Biochemist: Which surface does this antibody Fv cover on its target, a bacterial 7,8-dihydroneopterin aldolase?

The target is: MGKITLDGIEVVAKIGLLEEEQKAPQDLLVSLSLECDFEQVSISDDLSEGVDYREVIETVKRFALEYEGKTLERFAEQLADQLMEGFSIQRLHLQVDKPRYTRRLGLKEIRVEVER

The starting design is: VH: EVQLVQSGAEVKKPGESLKISCKGSGYTFTNSKIGWVRQMPGKGLEWMGIINPNNSYIRYSPSFQGQVTISADKSITTAYLQWSSLKASDTAMYYCARDRLNTRIGFDYWGQGTLVTVSS VL: DIVMTQTPLSSPVTLGQPASISCRSSQSYVKEYLAEQLSWLQQRPGQPPRLLIYKASNRFSGVPDRFSGSGAGTDFTLKISRVEAEDVGVYYCMQSGIGLYTFGGGTKVEIK

Here is the predicted structure of the unmutated complex.
Amino acid sequence: MGKITLDGIEVVAKIGLLEEEQKAPQDLLVSLSLECDFEQVSISDDLSEGVDYREVIETVKRFALEYEGKTLERFAEQLADQLMEGFSIQRLHLQVDKPRYTRRLGLKEIRVEVER
Amino acid sequence: EVQLVQSGAEVKKPGESLKISCKGSGYTFTNSKIGWVRQMPGKGLEWMGIINPNNSYIRYSPSFQGQVTISADKSITTAYLQWSSLKASDTAMYYCARDRLNTRIGFDYWGQGTLVTVSS
Amino acid sequence: DIVMTQTPLSSPVTLGQPASISCRSSQSYVKEYLAEQLSWLQQRPGQPPRLLIYKASNRFSGVPDRFSGSGAGTDFTLKISRVEAEDVGVYYCMQSGIGLYTFGGGTKVEIK
């Protein structure tokens, strides 16, 4: 078993609790830790034999563009489910960051993490 | 030679349970998803759900959520579709099909189908 | 939810003549990725479906070159350049998005 880390995938999604937030796309960062079996790729030297991280990145970007929910929690849970469905991933750690500071919250960043 | 071999035709009565199987061979079973597709007599294709045998993740079509159970046993390279209580409206042909993990090809190889007839 | 609409519902064709089948997706916000998710299936009478075309335009192994797929956005086409007797059957488009599979309603190709 090996681990692939994809840190800080930049995506754009219509997301938020307010109706106005839902109308305008926002920047999110998605970070992944994927536990996978490297055996076939290591023998063949061919990414098509296992998890191709370029395809994972494309999947994350498409999910974000298609996302129609309100919460980061739902975003993270649904994205994790789609990655587990489509790839040969044994364990998944998924992190979504909303890095923009908001004056009403007094925070630098909101972060949601899920595991599979 | 990739093959998906399904269990034989079934004749059942309403209220009976049923579990049909799909055995994969000629490929690494845990490198592909197995989907189940219903075809009612004279009708088109309806996706029911899919299982990833690599990690046991299951996804159901909203129309079939709660209506059937999908499972797999990777030690014998077999996927299953199961009803706890059949209805006459479950009379149909049921196909399994594989979709390779880590790619976006779609259902590339299909089983021969299992005809399920539910009648009183 | 995505709806895949096929036209025509039936395509009677003279042997050796071309056939053209259209598939349209209801989802406009996914159109930039639809080509990567679009497949065409053939189901001959009494047989299971088989894959003809994947990713809108790629022929699957063993599929004759008289079959071709094209399209972009939400509109896709399957063409048979010269219909042969073994091409009789029902053709389905399928969108296999992330975690979802949606079939078109089917187009029956038959010899007149």
């Amino acid at each position: 078993m090996g681990k692939i880390t994809l840190d800080g995938i930049e995506v754009v999604a219509k997301i938020g609790l307010l109706e106005e937030e839902q109308k305008a796309p926002q920047d999110l960062l998605v970070s992944l830790s994927l536990e996978c079996d490297f055996e076939q790729v290591s023998i063949s030297d061919d990414l098509s034999e296992g998890v191709d991280y370029r395809e994972v990145i494309e999947t994350v970007k498409r999910f974000a563009l298609e996302y129609e929910g309100k919460t980061l929690e739902r975003f993270a849970e649904q994205l994790a489910d789609q990655l587990m469905e489509g790839f040969s991933i044994q364990r998944l750690h998924l992190q979504v960051d909303k890095p923009r500071y908001t004056r009403r919250l007094g925070l630098k960043e909101i972060r949601v993490e899920v595991e599979r | 030679e990739v093959q998906l071999v399904q269990s034989g035709a079934e004749v059942k009565k309403p209220g009976e349970s049923l579990k049909i199987s799909c055995k994969g061979s000629g490929y690494t079973f845990t490198n592909s998803k197995i989907g189940w597709v219903r075809q009612m007599p004279g009708k088109g294709l309806e996706w029911m759900g899919i299982i990833n045998p690599n990690n046991s993740y299951i996804r159901y079509s909203p129309s079939f959520q709660g209506q059937v159970t999908i499972s797999a046993d990777k030690s014998i390279t077999t996927a299953y579709l199961q009803w706890s209580s059949l209805k006459a409206s479950d009379t149909a042909m049921y196909y399994c099909a594989r979709d390779r993990l880590n790619t976006r090809i779609g259902f590339d190889y299909w089983g021969q189908g299992t005809l399920v007839t539910v009648s009183s | 939810d995505i709806v895949m609409t096929q036209t025509p519902l039936s395509s009677p064709v003279t042997l050796g003549q071309p056939a053209s089948i259209s598939c349209r997706s209801s989802q406009s916000y996914v159109k930039e990725y639809l080509a990567e998710q679009l497949s065409w299936l053939q189901q001959r009478p009494g047989q299971p479906p088989r894959l003809l075309i994947y990713k809108a335009s790629n022929r699957f192994s063993g599929v004759p070159d008289r079959f071709s797929g094209s399209g972009a956005g939400t509109d896709f086409t399957l063409k048979i350049s010269r219909v042969e007797a073994e091409d009789v059957g029902v053709y389905y488009c399928m969108q296999s998005g992330i975690g979802l599979y949606t079939f078109g309603g089917g187009t029956k190709v038959e010899i007149k």

Structural biologist: It covers a largely acidic patch of helices and neighboring loops. All structures and binding effects here are computed, not measured. Numbering is sequential along each chain.

Biochemist: Hypothetically, would heavy-chain R104E make binding worse or better?

Structural biologist: Worse, by prediction. This CDR-H3 residue trades a salt bridge with target E55 for one with R62, while heavy-chain N102 rearranges its contacts. Relieving repulsion from target R62 apparently doesn't compensate. The start remains our reference, the best design so far.

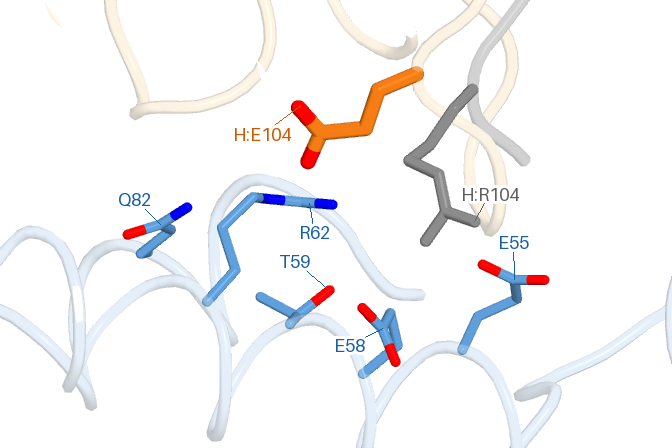
Heavy-chain R104E, with the old side chain gray, the new one orange, and target residues including E55 and R62 blue. Throughout, dashed lines are the polar contacts of just the one model drawn; the discussion ignores those that don't recur across predictions.

Biochemist: Is binding worse or better with heavy-chain L101A+R104F?

Structural biologist: Predicted to be worse. Alanine loses most of leucine's packing against target G86, F87 and S88. Phenylalanine settles against target G86 and F87 but gives up the E55 salt bridge. Either mutation could be responsible.

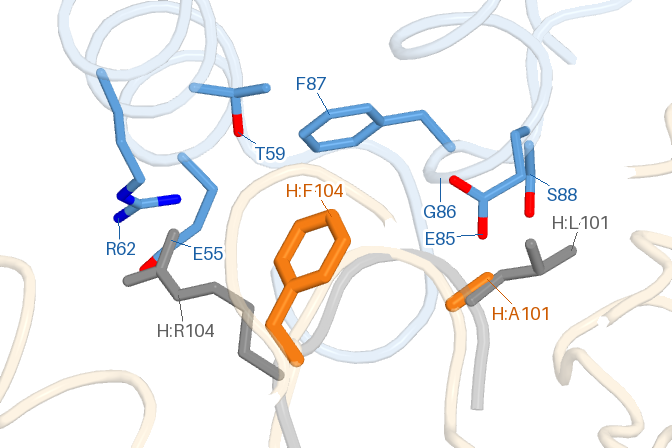
Heavy-chain L101A+R104F with target E55, G86, F87 and S88.

Biochemist: What's the likely effect of heavy-chain N102G?

Structural biologist: Likely no real change. Contacts with target G50, V51, F87 and S88 disappear, but the backbone hydrogen bond to G86 survives, and heavy-chain R59 pairs with target E85. The asparagine side chain seems dispensable, though the reference keeps it.

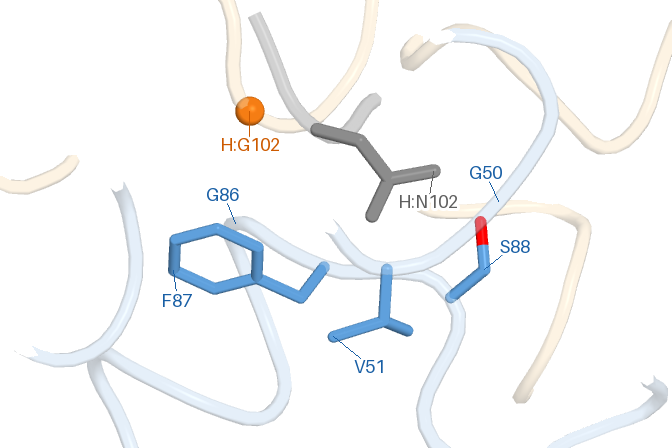
Heavy-chain N102G with target G50, V51, G86, F87 and S88.

Biochemist: Does light-chain Y33H+Y101A make this a better binder?

Structural biologist: No, predicted binding is about the same. In CDR-L1, histidine still touches target R62 and exchanges L65 packing for a hydrogen bond to E66. In CDR-L3, Y101 only grazes target E85, so alanine has little contact to lose.

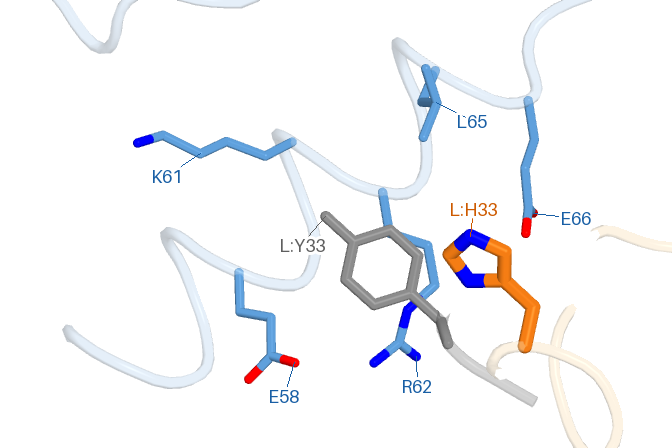
Light-chain Y33H with target R62, L65 and E66.

Biochemist: Would heavy-chain N52Y make binding worse or better?

Structural biologist: Far worse, in the prediction. This CDR-H2 asparagine hydrogen-bonds to the backbone of target M84, E85 and F87, where a helix ends. The mutant can't be placed reliably, so its contacts are unknown, but a bulky ring probably cannot reproduce those close polar bonds.

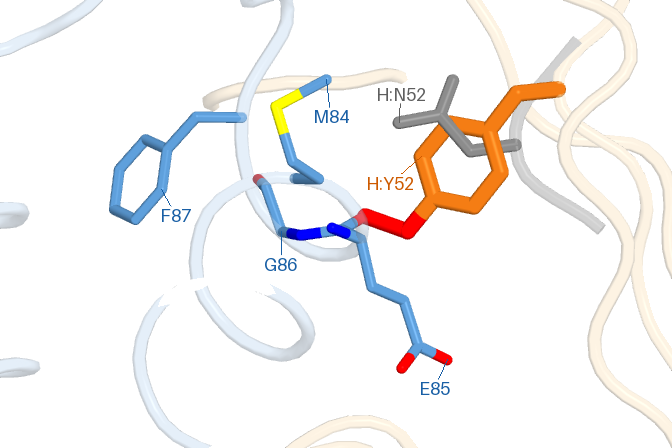
Heavy-chain N52Y with target M84, E85, G86 and F87.

Biochemist: Is binding worse or better with light-chain Y29K+Y33D?

Structural biologist: Neither; it's modelled as essentially unchanged. Position 29 swaps packing against target E66 for a salt bridge with E68, while position 33 lets go of target R62 and L65. A gain may offset a loss, but this round can't separate them.

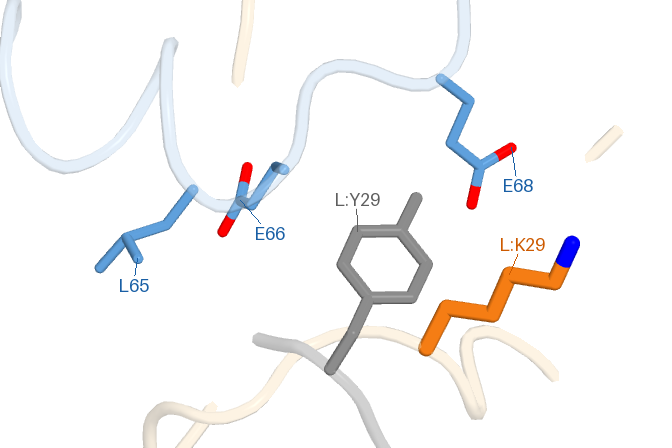
Light-chain Y29K with target L65, E66 and E68.

Biochemist: What should we expect from light-chain Y33V?

Structural biologist: Likely no real change. Valine loses the ring's contacts with target R62 and L65, and light-chain V30 leaves target E66. That packing seems to contribute little here.

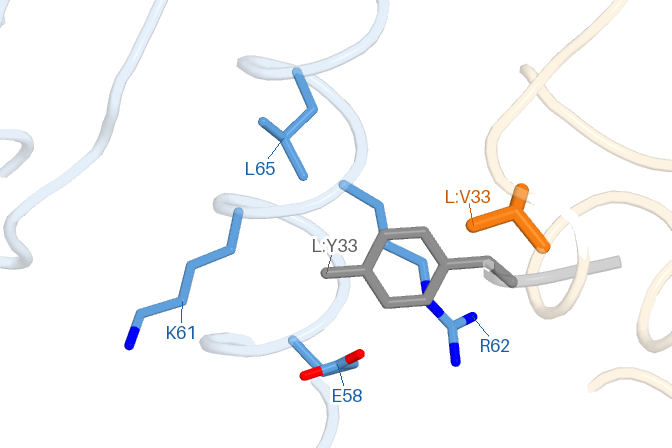
Light-chain Y33V with target E58, K61, R62 and L65.

Biochemist: Does light-chain Y29R improve the binder?

Structural biologist: Yes, it's predicted to. Where tyrosine rests against target E66, arginine forms a salt bridge with E68, and light-chain Q27 gains a hydrogen bond to target E66. Matching this acidic stretch plausibly outweighs the nearby positive charge of target K14. Y29R enters the reference.

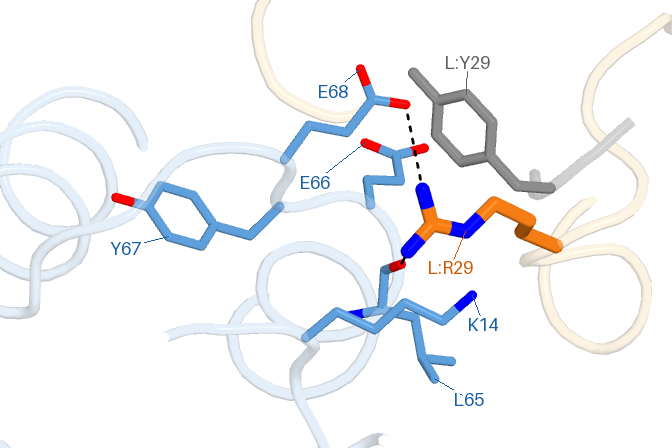
Light-chain Y29R with target K14, E66 and E68.

Biochemist: Hypothetically, would heavy-chain Y57H+R59Q weaken or strengthen binding?

Structural biologist: Neither, by prediction. Histidine preserves tyrosine's packing against target D81, M84 and E85 and adds a hydrogen bond to D81's backbone. Glutamine, like the arginine before it, only brushes the target. Heavy-chain R104 loses its salt bridge to target E55, and the reference stays as it is.

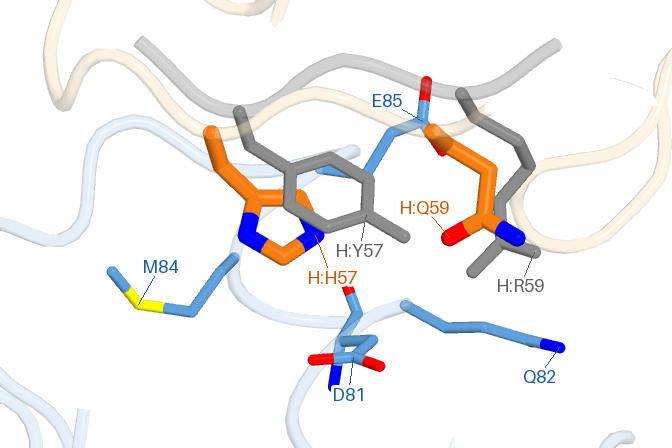
Heavy-chain Y57H+R59Q with target D81, Q82, M84 and E85.

Biochemist: Is binding worse or better with light-chain Y33D alone?

Structural biologist: Computed to be worse. Aspartate loses target L65 and scarcely reaches R62, while heavy-chain I50 loses contact with target E85. Since valine is tolerated, adding negative charge near an acidic surface may matter more than removing the ring. The earlier neutral pair could fit this if Y29K masks the cost.

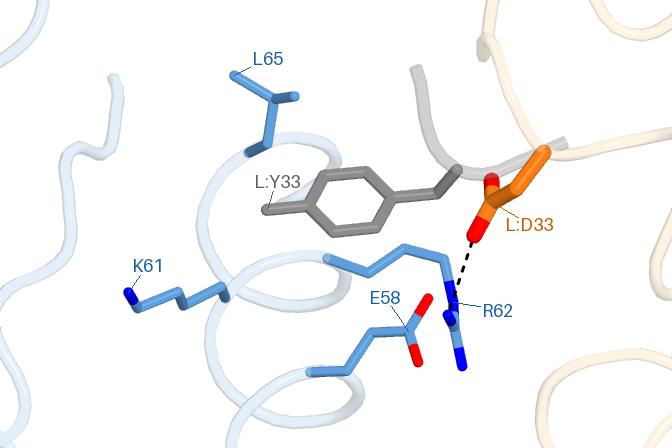
Light-chain Y33D with target E58, K61, R62 and L65.

Biochemist: What's the likely effect of heavy-chain N54G?

Structural biologist: Likely little change. Packing against target S88 and a side-chain hydrogen bond to Q90 vanish, but glycine keeps the backbone bond to Q90. Heavy-chain N31 also gains a hydrogen bond to target E49, and heavy-chain N102 shifts from target G50, V51 and G86 toward D52, suggesting an adaptable region.

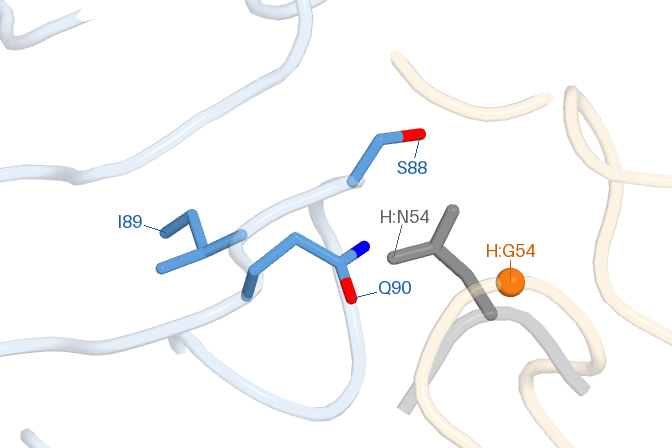
Heavy-chain N54G with target S88, I89 and Q90.

Biochemist: Does light-chain R29I+V30Y make a better binder?

Structural biologist: No, a worse one is predicted. Isoleucine forfeits the salt bridge with target E68, and the new tyrosine keeps valine's contact with target L65 but not E66. Light-chain Q27 and Y33 lose contacts too. Removing the charge is a plausible cause, though neither mutation is isolated.

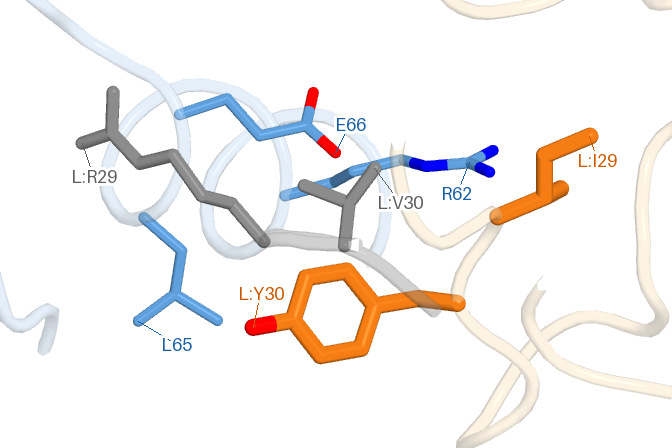
Light-chain R29I+V30Y, with the old binder laid onto the new pose, beside target R62, L65 and E66.

Biochemist: Would heavy-chain Y57F make binding worse or better?

Structural biologist: Better, by prediction. With or without its hydroxyl, the ring lies against target D81, M84 and E85. Heavy-chain R59 gains a salt bridge to target E85, but that also appears in neutral rounds, so the contacts don't fully explain the gain. Y57F joins the reference.

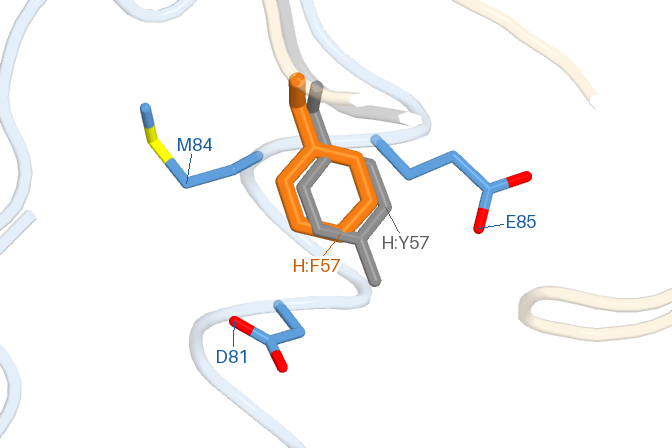
Heavy-chain Y57F with target D81, M84 and E85.

Biochemist: Is binding worse or better with heavy-chain P53N + light-chain G97R?

Structural biologist: Predicted to be better. In CDR-L3, glycine hardly meets target R62, whereas arginine lies against it, despite their like charges, and forms a salt bridge with target E66. Heavy-chain position 53 has no stable target contact before or after. The new bridge is a plausible explanation, but replacing proline could also alter the loop. Both mutations are kept.

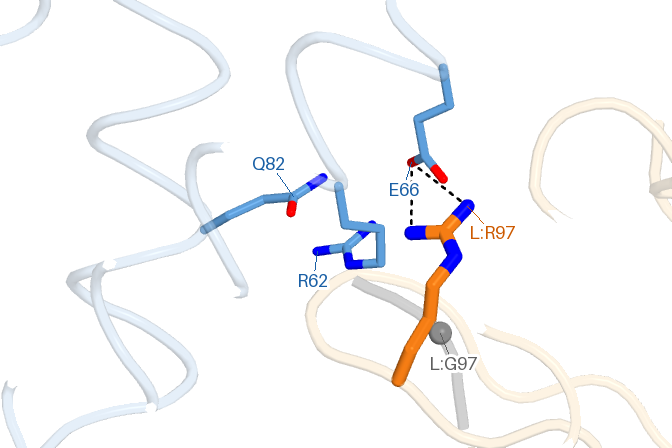
Light-chain G97R with target R62, E66 and Q82.

Biochemist: Which design is best overall?

Structural biologist: The one carrying heavy-chain P53N+Y57F and light-chain Y29R+G97R. It's predicted to bind far better than the start, with a confidently modelled interface.

Its sequence is: VH: EVQLVQSGAEVKKPGESLKISCKGSGYTFTNSKIGWVRQMPGKGLEWMGIINNNNSFIRYSPSFQGQVTISADKSITTAYLQWSSLKASDTAMYYCARDRLNTRIGFDYWGQGTLVTVSS VL: DIVMTQTPLSSPVTLGQPASISCRSSQSRVKEYLAEQLSWLQQRPGQPPRLLIYKASNRFSGVPDRFSGSGAGTDFTLKISRVEAEDVGVYYCMQSRIGLYTFGGGTKVEIK

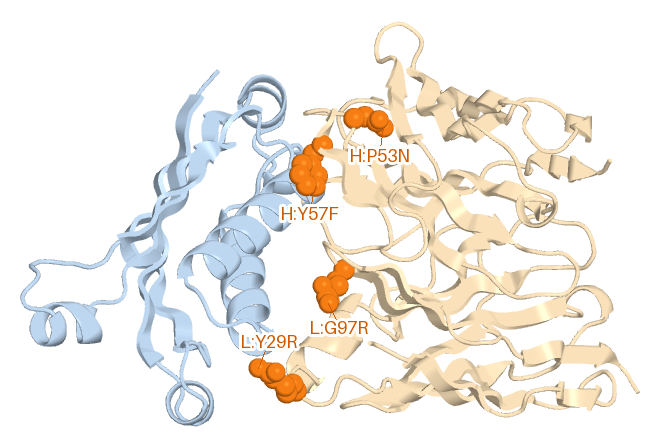
The whole final complex, with the target pale blue, the binder pale orange, and side chains that differ from the start as orange spheres.

Biochemist: So what does this target want from a binder?

Structural biologist: The predictions favor a close fit around the target's helix end, M84 to S88. On the heavy chain, that means compact hydrogen-bonding residues at N52 and N55, nonpolar packing from I50, F57 and L101, and positive K33 and R59 beside target E85, although several of these roles rest on contacts alone. They also favor arginines facing the target's glutamates: heavy-chain 104 toward E55 and E58, light-chain 29 toward E68, and probably light-chain 97 toward E66.

Heavy-chain 54 and 102 each tolerate glycine, and light-chain 33 tolerates valine. The predictions argue against acidic residues at heavy-chain 104 or light-chain 33, against the paired nonpolar replacements that remove an interface arginine, and above all against a bulky ring at heavy-chain 52.